# Refining a nanobody against Npun_R3866, one swap at a time

The target is the putative regulatory protein Npun_R3866 from *Nostoc punctiforme*. Every structure and every outcome below was computed; no affinity was measured. Residues are numbered sequentially along each chain shown.

Target sequence: MEIQLINIGFGNIVSANRVVAIVSPESAPIKRIITDARDRGQLIDATYGRRTRAVIITDSSHVILSAIQPETVANRFVISRDHQTVDN

Starting nanobody, the first template: QVQLVESGGGLVQAGGTLKLSCAASGSISSAANVAWYRQAPGKQRELVASINSDGSTDYADSVKGRFTISKDNAENTLYLRMNSLKPEDTAVYYCKATLMLSGEPYDYWGQGTQVTVSS

Predicted starting complex, target first:
Amino acid sequence: MEIQLINIGFGNIVSANRVVAIVSPESAPIKRIITDARDRGQLIDATYGRRTRAVIITDSSHVILSAIQPETVANRFVISRDHQTVDN
Amino acid sequence: QVQLVESGGGLVQAGGTLKLSCAASGSISSAANVAWYRQAPGKQRELVASINSDGSTDYADSVKGRFTISKDNAENTLYLRMNSLKPEDTAVYYCKATLMLSGEPYDYWGQGTQVTVSS
Repeated sequence: MEIQLINIGFGNIVSANRVVAIVSPESAPIKRIITDARDRGQLIDATYGRRTRAVIITDSSHVILSAIQPETVANRFVISRDHQTVDN
Repeated sequence: QVQLVESGGGLVQAGGTLKLSCAASGSISSAANVAWYRQAPGKQRELVASINSDGSTDYADSVKGRFTISKDNAENTLYLRMNSLKPEDTAVYYCKATLMLSGEPYDYWGQGTQVTVSS
């Protein structure tokens, strides 16, 4: 019963357990991932016309675009504070 | 679950017009993406046109200026108006909707409707 829902802007949410990676849209390989997902029908644009800041890659091969920075999205993936206890 | 049923396909002469409809059994008003795809014999399925959640549209280069995608949220129906049809447009046309349900993406596909454009 630990489904974590992550806000990715404009009332959009994604389940944390579906996310494989959160990356910046700046590199050519990532831009190609976006184009390929659009062509196959698995691109979800959740930017509402704003600049894409984060590219969220899911385990269903869907690719989600967000206007929230990748670091901010990643910080929302903390499942439980109680599990982040190790000082090394 | 959402079921999608396409209609409006058929045989048409080159230069003709068709309007495809895709009736959804459930709400698609909040769909993350709705789209039309097509597949010609021996070819890969390709995107024809799509509507994103913000209402923005995308078209394949081969159909720009000739095809128009639209949706009616009150009737849960997606449309494709196809003008100036060419024999190259001959394909099975599929409706697709992508919904984000509780943060999870779900794709729903119709069974397809045949469009045949004779020269």

## CDR3 and CDR2 against R18, D45 and Y48

Round 1 combined two neighbouring swaps in CDR3, E104Y/P105V. In the template, the binder's E104 lay against the target's R18 and formed a salt bridge with it, while P105 rested on the target's H62. Once both swaps were made, the binder was predicted to grip the target more loosely than the template did, so the template stayed. The new side chains could not be placed reliably. A likely factor is that tyrosine has no negative charge to offer R18, though the pair leaves V105's share unknown.

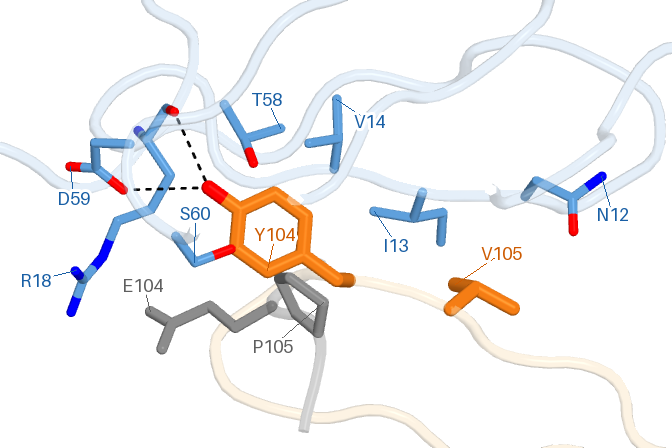
E104Y/P105V, with the old side chains in gray, the new ones in orange and the target's residues in blue, including N12, I13, V14, R18 and S60. These views use one predicted model apiece and draw its polar contacts as dashes; the text follows the consensus of the predictions, so the two can differ.

Round 2 made a single swap in CDR2, S53T. The side chain of S53 hydrogen-bonded to the backbone of the target's D45. Under the S53T variant, interaction with the target was predicted to be about unchanged, and the template was kept. T53 held the same hydrogen bond and also touched the target's Y48. Threonine keeps serine's hydroxyl and adds one methyl group, which probably explains why so little changed.

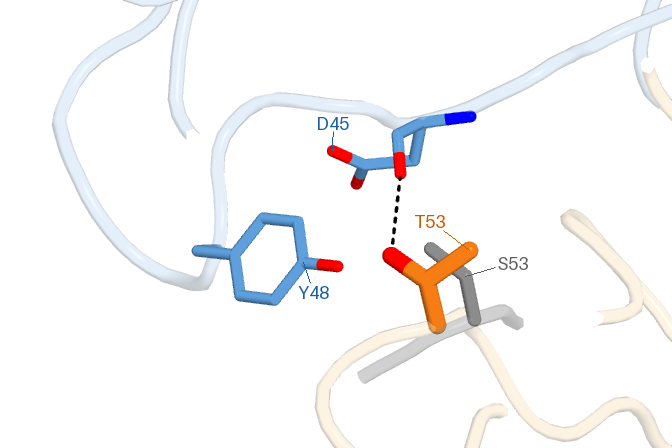
S53T beside the target's D45 and Y48.

Round 3 joined a CDR2 swap to a CDR3 swap, D54M/M100I. D54 leaned on the target's Y48 and hydrogen-bonded to the backbone of G49; M100 sat against the target's V14 and I44. With D54M/M100I, the binder appeared in the model to bind the target less tightly, and the template carried on. Neither new side chain had a dependable position. Methionine cannot replace the hydrogen bond made by D54, which may have contributed, but the round does not separate the two swaps.

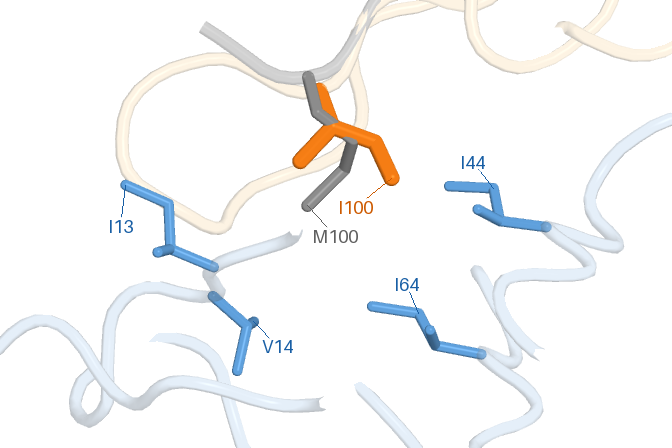
M100I, laid onto the earlier design's pose, near the target's I13, V14, I44 and I64.

## CDR1, CDR2 and the CDR3 loop

Round 4 paired N33A in CDR1 with L101R in CDR3. N33 made only slight contact with the target's L43, and L101 had no lasting contact with the target at all. Per the model, binding after N33A/L101R moved downward relative to the template, which was retained. The variant's contacts could not be read with confidence. The swaps removed a polar side chain at 33 and introduced a positive charge at 101, but nothing here shows which mattered.

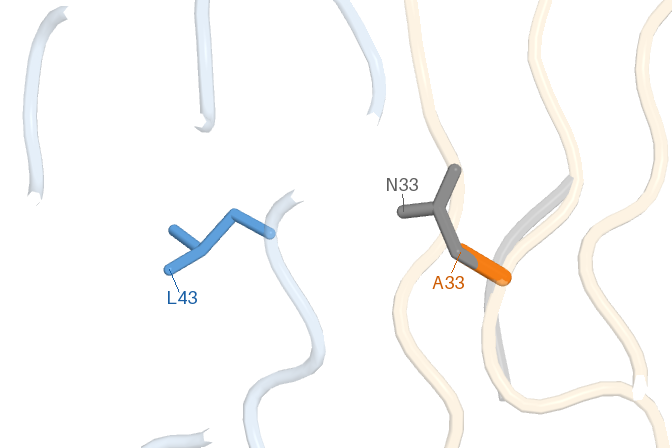
N33A, laid onto the earlier design's pose, near the target's L43.

Round 5 brought together D54N in CDR2 and G103I in CDR3. D54 still had its contact with the target's Y48 and its hydrogen bond to the backbone of G49. G103, which has no side chain, joined the target's S15 through a hydrogen bond between the two backbones. Modeling suggested that, upon D54N/G103I, the binder lost affinity for the target, and the template did not change. The new contacts were uncertain. One plausible cause is the bulk of isoleucine where there had been only glycine, although D54N may also have played a part.

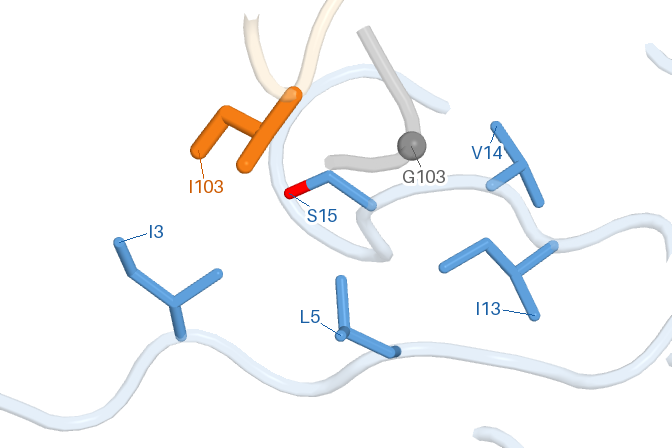
G103I, laid onto the earlier design's pose, near the target's I3, L5, I13, V14 and S15.

Round 6 returned to position 104 with one swap, E104L. As before, E104 held the target's R18 through contact and a salt bridge. E104L seemed to diminish the predicted affinity, and the template remained in place. Although L104 could not be positioned with confidence, the chemistry is simple: leucine is uncharged and cannot form a salt bridge with arginine. Because this swap was made alone, the predicted loss belongs to position 104.

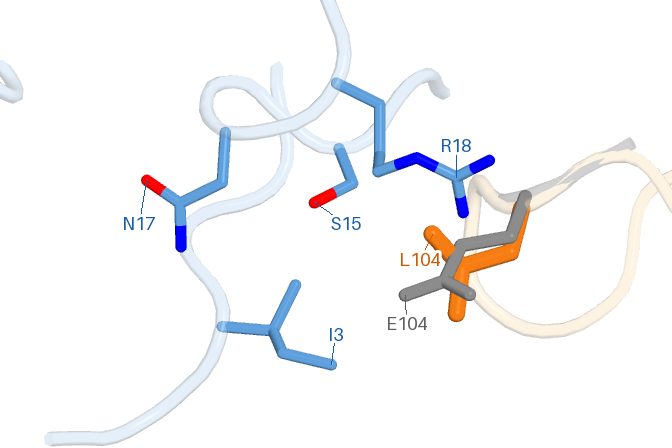
E104L near the target's I3, S15, N17 and R18.

## CDR2 beside R38, D39 and D45

Round 7 changed the far end of CDR2 with D58H. D58 made only glancing contact with the target's R38. Once D58H was made, the binder was predicted to grip the target far more tightly than the template did, and this variant became the new template. H58 lay against R38 and hydrogen-bonded to the target's D39. Nearby, the binder's L47 gained contacts with D39 and R40, and the side chain of Y37 picked up a hydrogen bond to the backbone of R40. Some older contacts disappeared, including that of D54 with Y48. Histidine probably suits this spot because it is larger than aspartate and does not bring a negative charge up to D39.

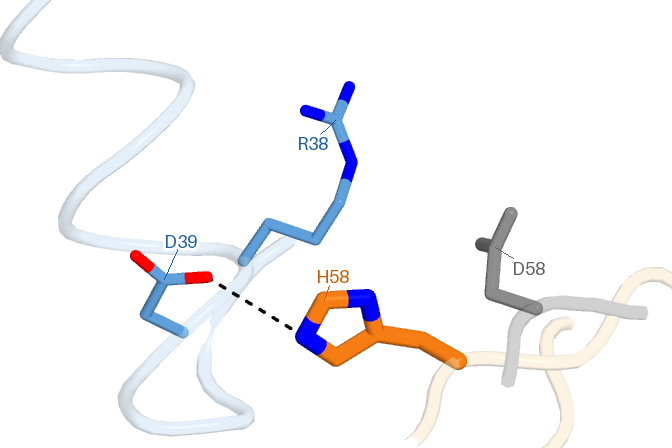
D58H beside the target's R38 and D39.

Round 8 altered two adjacent CDR2 residues, N52Y/S53T. In the new template, N52 rested on the target's D45, which S53 now only grazed. Under the N52Y/S53T variant, interaction with the target was predicted to be about the same, so the template was not replaced. Y52 moved its contact to the target's L43, and T53 lightly touched D45 and Y48. N33 gained hydrogen bonds to the backbones of G41 and L43, and M100 regained contact with V14. Even so, the added contacts did not translate into a predicted gain, and they do not explain why.

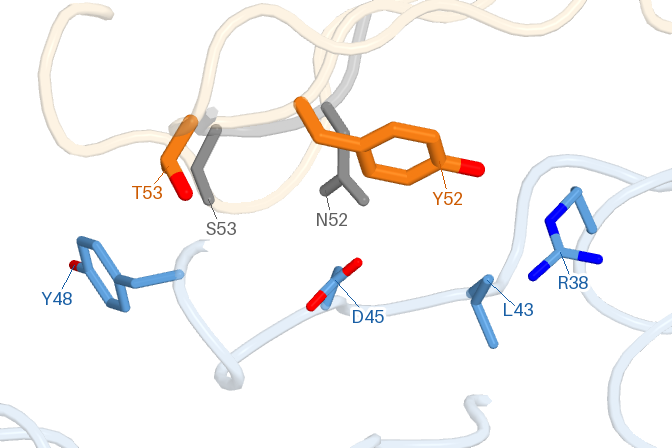
N52Y/S53T near the target's R38, L43, D45 and Y48.

Round 9 set N52E in CDR2 alongside E104K in CDR3. N52 lay against the target's D45, and E104 against R18. With N52E/E104K, the binder appeared in the model to bind the target much less tightly, and the template was kept. Neither new side chain was placed reliably. Both swaps put like charges near each other, glutamate facing D45 and lysine facing R18, so repulsion is a reasonable inference, with the share of each unresolved.

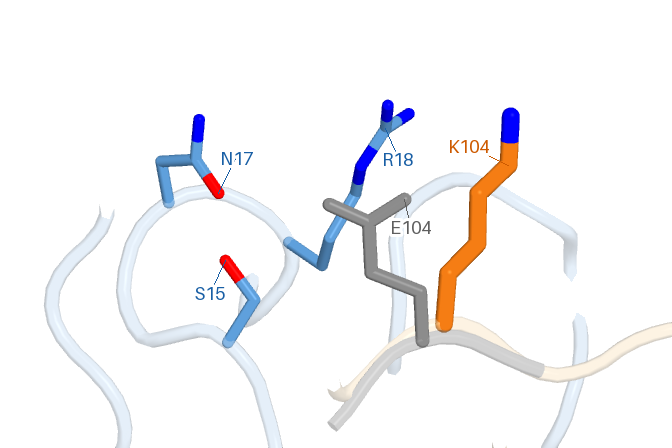
E104K near the target's S15, N17 and R18.

## The R18 edge and the G41 loop

Round 10 made E104L again, this time in the template carrying H58. E104 was in contact with the target's R18. Per the model, binding after E104L moved downward relative to the template, which stayed as it was. L104 had a clear position here, touching both S15 and R18 of the target. Contact was therefore not lost, but the negative charge was, which suggests that charge is what matters opposite R18.

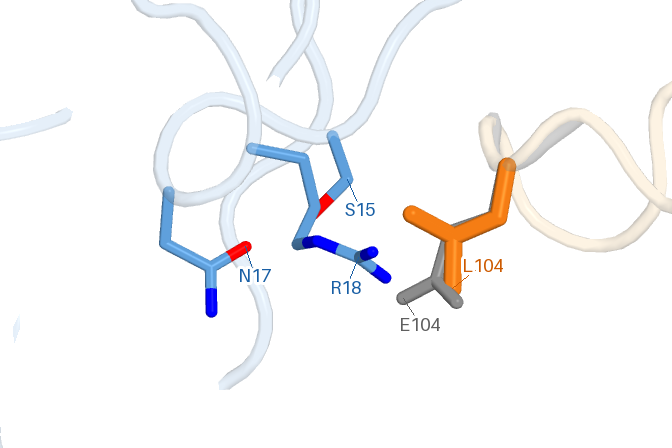
E104L, in the template carrying H58, near the target's S15, N17 and R18.

Round 11 made N33G in CDR1. N33 brushed the target's G41 and L43. Modeling suggested that, upon N33G, the binder lost a great deal of affinity for the target, and the template was unchanged. Glycine, having no side chain, had no lasting contact with the target. The effects reached further: H58 lost its hydrogen bond to D39, and L47 gave up R40 and G41 for R38, while D54 gained a hydrogen bond to the backbone of G49. The likeliest reading is that the asparagine side chain helps keep this region in place, despite its slight contacts.

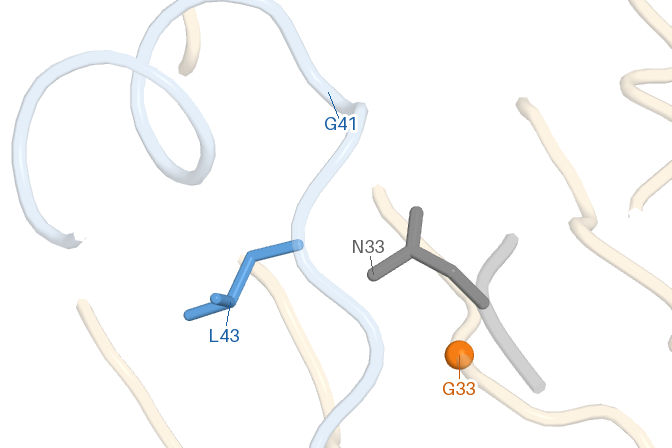
N33G near the target's G41 and L43.

Round 12 combined H58D in CDR2 with E104K in CDR3. H58 touched the target's R38 and hydrogen-bonded to D39; E104 lay against R18. H58D/E104K seemed to diminish the predicted affinity severely, and the template was carried on. The new contacts could not be trusted. H58D restored the original aspartate, and E104K set a positive charge against R18, so both swaps may have contributed.

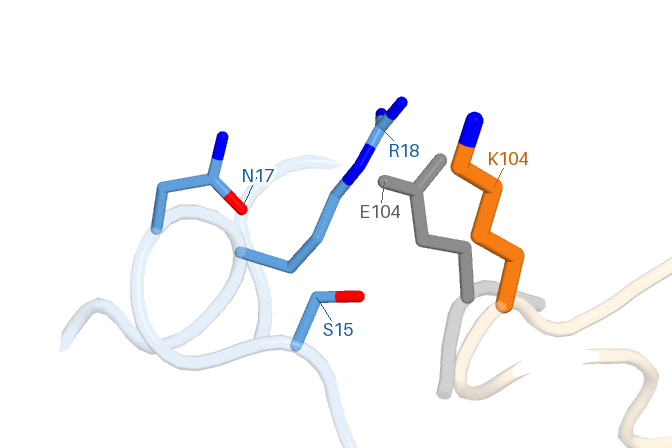
E104K, made together with H58D, near the target's S15, N17 and R18.

## From Y48 across to I44 and H62

Round 13 swapped a single CDR2 residue, D54I. In this template, D54 sat near the target's D45, one negative charge close to another. Once D54I was made, the binder was predicted to grip the target more tightly than the template did, and the variant became the new template. I54 settled against the target's Y48. Isoleucine removes the unfavourable charge pairing and offers a nonpolar surface to the tyrosine ring, which probably accounts for the gain.

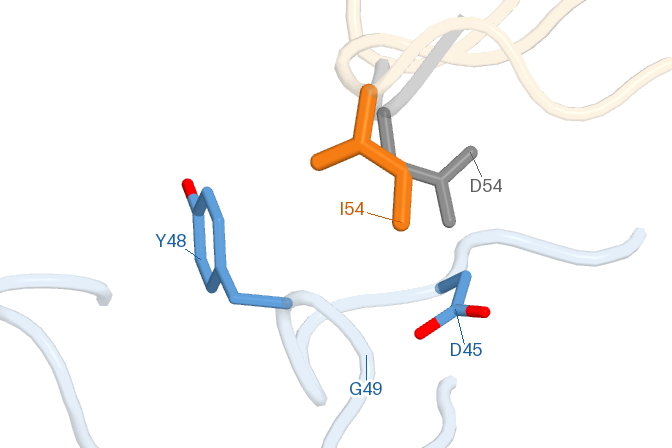
D54I near the target's D45, Y48 and G49.

Round 14 changed two neighbours in CDR3, G103A/E104Q. G103 kept its backbone-to-backbone hydrogen bond with the target's S15, and E104 its contact with R18. Under the G103A/E104Q variant, interaction with the target was predicted to be strongly disfavoured, and the template held. On paper, little was lost: A103 kept the bond to S15 and added contacts with I13 and V14, Q104 still touched R18, and P105 reached I44. Glutamine is neutral, so the lost charge may be part of the answer, but the contacts do not explain so large a drop.

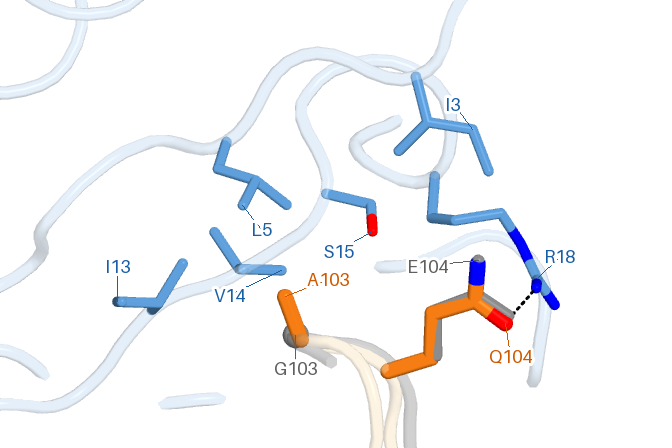
G103A/E104Q near the target's I3, L5, I13, V14, S15 and R18.

Round 15 linked a CDR1 swap with a CDR3 swap, A32M/P105I. A32 touched the target's I44, and P105 rested on H62. With A32M/P105I, the binder appeared in the model to bind the target more tightly, and this pair went into the new template. M32 reached N12, I44 and A46, while I105 covered both I44 and H62; M100 also regained V14. Larger nonpolar side chains around I44 probably bury more greasy surface, though the round cannot divide the gain between them.

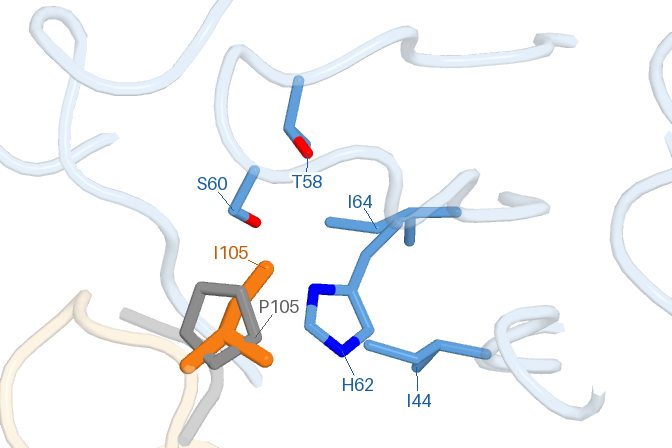
P105I near the target's I44, T58, S60, H62 and I64.

## The S15 strand and the contacts around it

Round 16 made G103D in CDR3. G103 was hydrogen-bonded, backbone to backbone, with the target's S15. Per the model, binding after G103D moved sharply downward relative to the template, which was not replaced. The position of D103 was unclear. The swap placed a charged side chain where there had been none, beside a largely nonpolar patch that includes I13 and V14, and that is a likely reason for the loss.

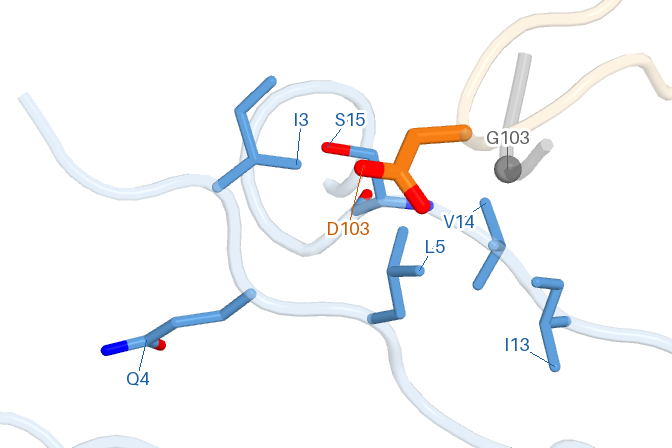
G103D, laid onto the earlier design's pose, near the target's I3, Q4, L5, I13, V14 and S15.

Round 17 came back to CDR2 with S53H. S53 had only light contact with the target's D45 and Y48. Modeling suggested that, upon S53H, the binder more or less retained its affinity for the target, and the template stayed. H53 hydrogen-bonded to the backbone of D45 and lay against Y48. These contacts look richer than serine's, yet they brought no clear predicted benefit, and the model offers no explanation.

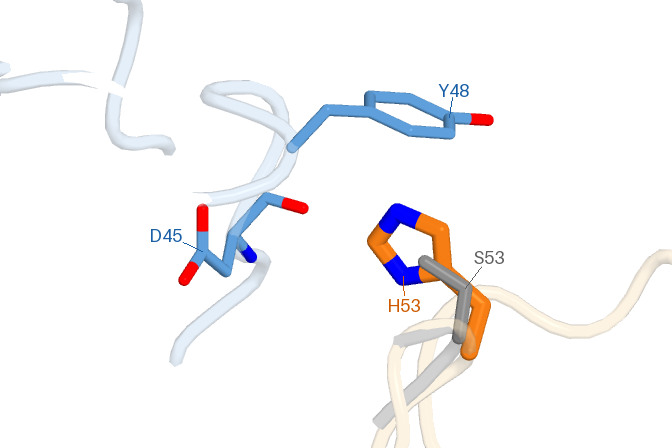
S53H near the target's D45 and Y48.

Round 18 joined N33D in CDR1 to T98W in CDR3. N33 brushed the target's G41 and L43, and T98 sat on I44. N33D/T98W seemed to diminish the predicted affinity greatly, so the template was kept. Neither new side chain had a reliable position. Tryptophan is far larger than threonine and may not fit in the space beside I44, but the negative charge added at 33 could also have done harm.

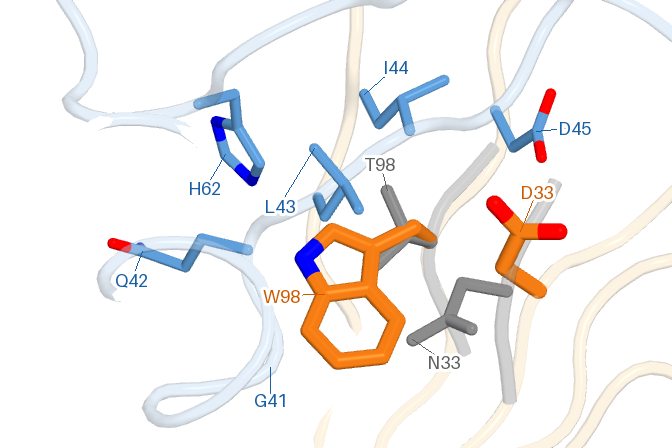
N33D/T98W, laid onto the earlier design's pose, near the target's G41, L43, I44, D45 and H62.

Round 19 made D107G near the end of CDR3. D107 hydrogen-bonded to the target's H62. Once D107G was made, the binder was predicted to grip the target far more loosely than the template did, and the template was retained. G107 had no lasting contact with the target, and the whole binder shifted in its pose. Y37 lost its contact with R40, and K96 its hydrogen bond to the backbone of G41. Glycine has no side chain with which to bond to H62, which is probably where the trouble began.

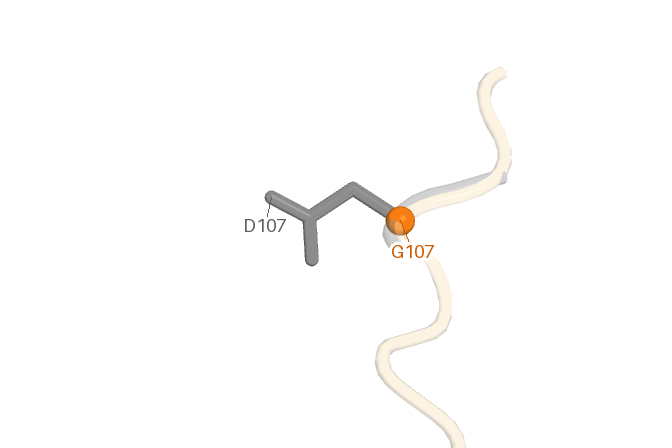
D107G, with the old binder laid onto the new pose, where no target residue lies close enough to be drawn.

The best design overall was therefore the template that emerged from round 15, which carries A32M, D54I, D58H and P105I. It was predicted to bind far more tightly than the starting nanobody.

Best design: QVQLVESGGGLVQAGGTLKLSCAASGSISSAMNVAWYRQAPGKQRELVASINSIGSTHYADSVKGRFTISKDNAENTLYLRMNSLKPEDTAVYYCKATLMLSGEIYDYWGQGTQVTVSS

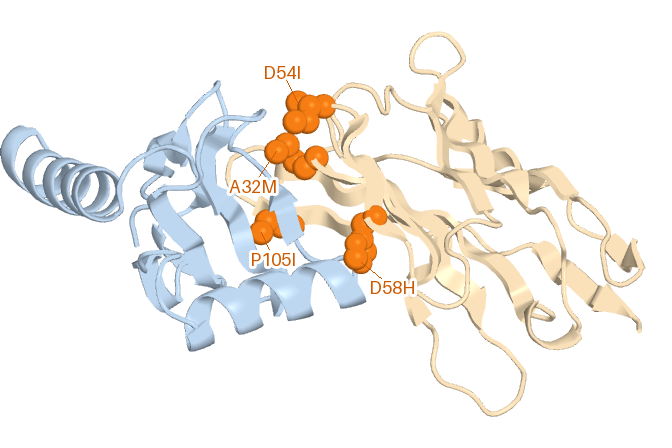
The whole final complex, with the target in pale blue, the binder in pale orange, and the side chains of M32, I54, H58 and I105 as orange spheres.

## What this target wants from a binder

The predictions favor matching each part of the surface with its own chemistry. Opposite R18, position 104 should carry a negative charge. Leucine was predicted to be worse there on two templates, even when it kept touching R18, and every pair that replaced this glutamate also fell.

Around I44, the predictions favor nonpolar side chains of moderate size. M32 and I105 improved the design together, so their separate worth is unknown. Beside Y48, isoleucine at 54 helped when swapped alone. Methionine and asparagine at 54 came only in losing pairs on the first template, so neither can be judged by itself.

Next to R38 and D39, histidine at 58 gave the large predicted gain, and the pair that restored aspartate there did far worse. Position 107 should keep its aspartate for H62, and position 33 its asparagine, since glycine alone was costly at either.

At 103, glycine is the safest choice beside S15. Aspartate was harmful by itself, while the evidence against alanine and isoleucine comes from pairs. Position 53 is tolerant: serine, threonine and histidine were all predicted to perform about alike.

What to avoid, above all, is a positive charge near R18 or a negative one near D45, although the lysine and glutamate swaps that suggest this were never made alone. Nor should contacts simply be counted, since several variants kept or gained them without any predicted improvement.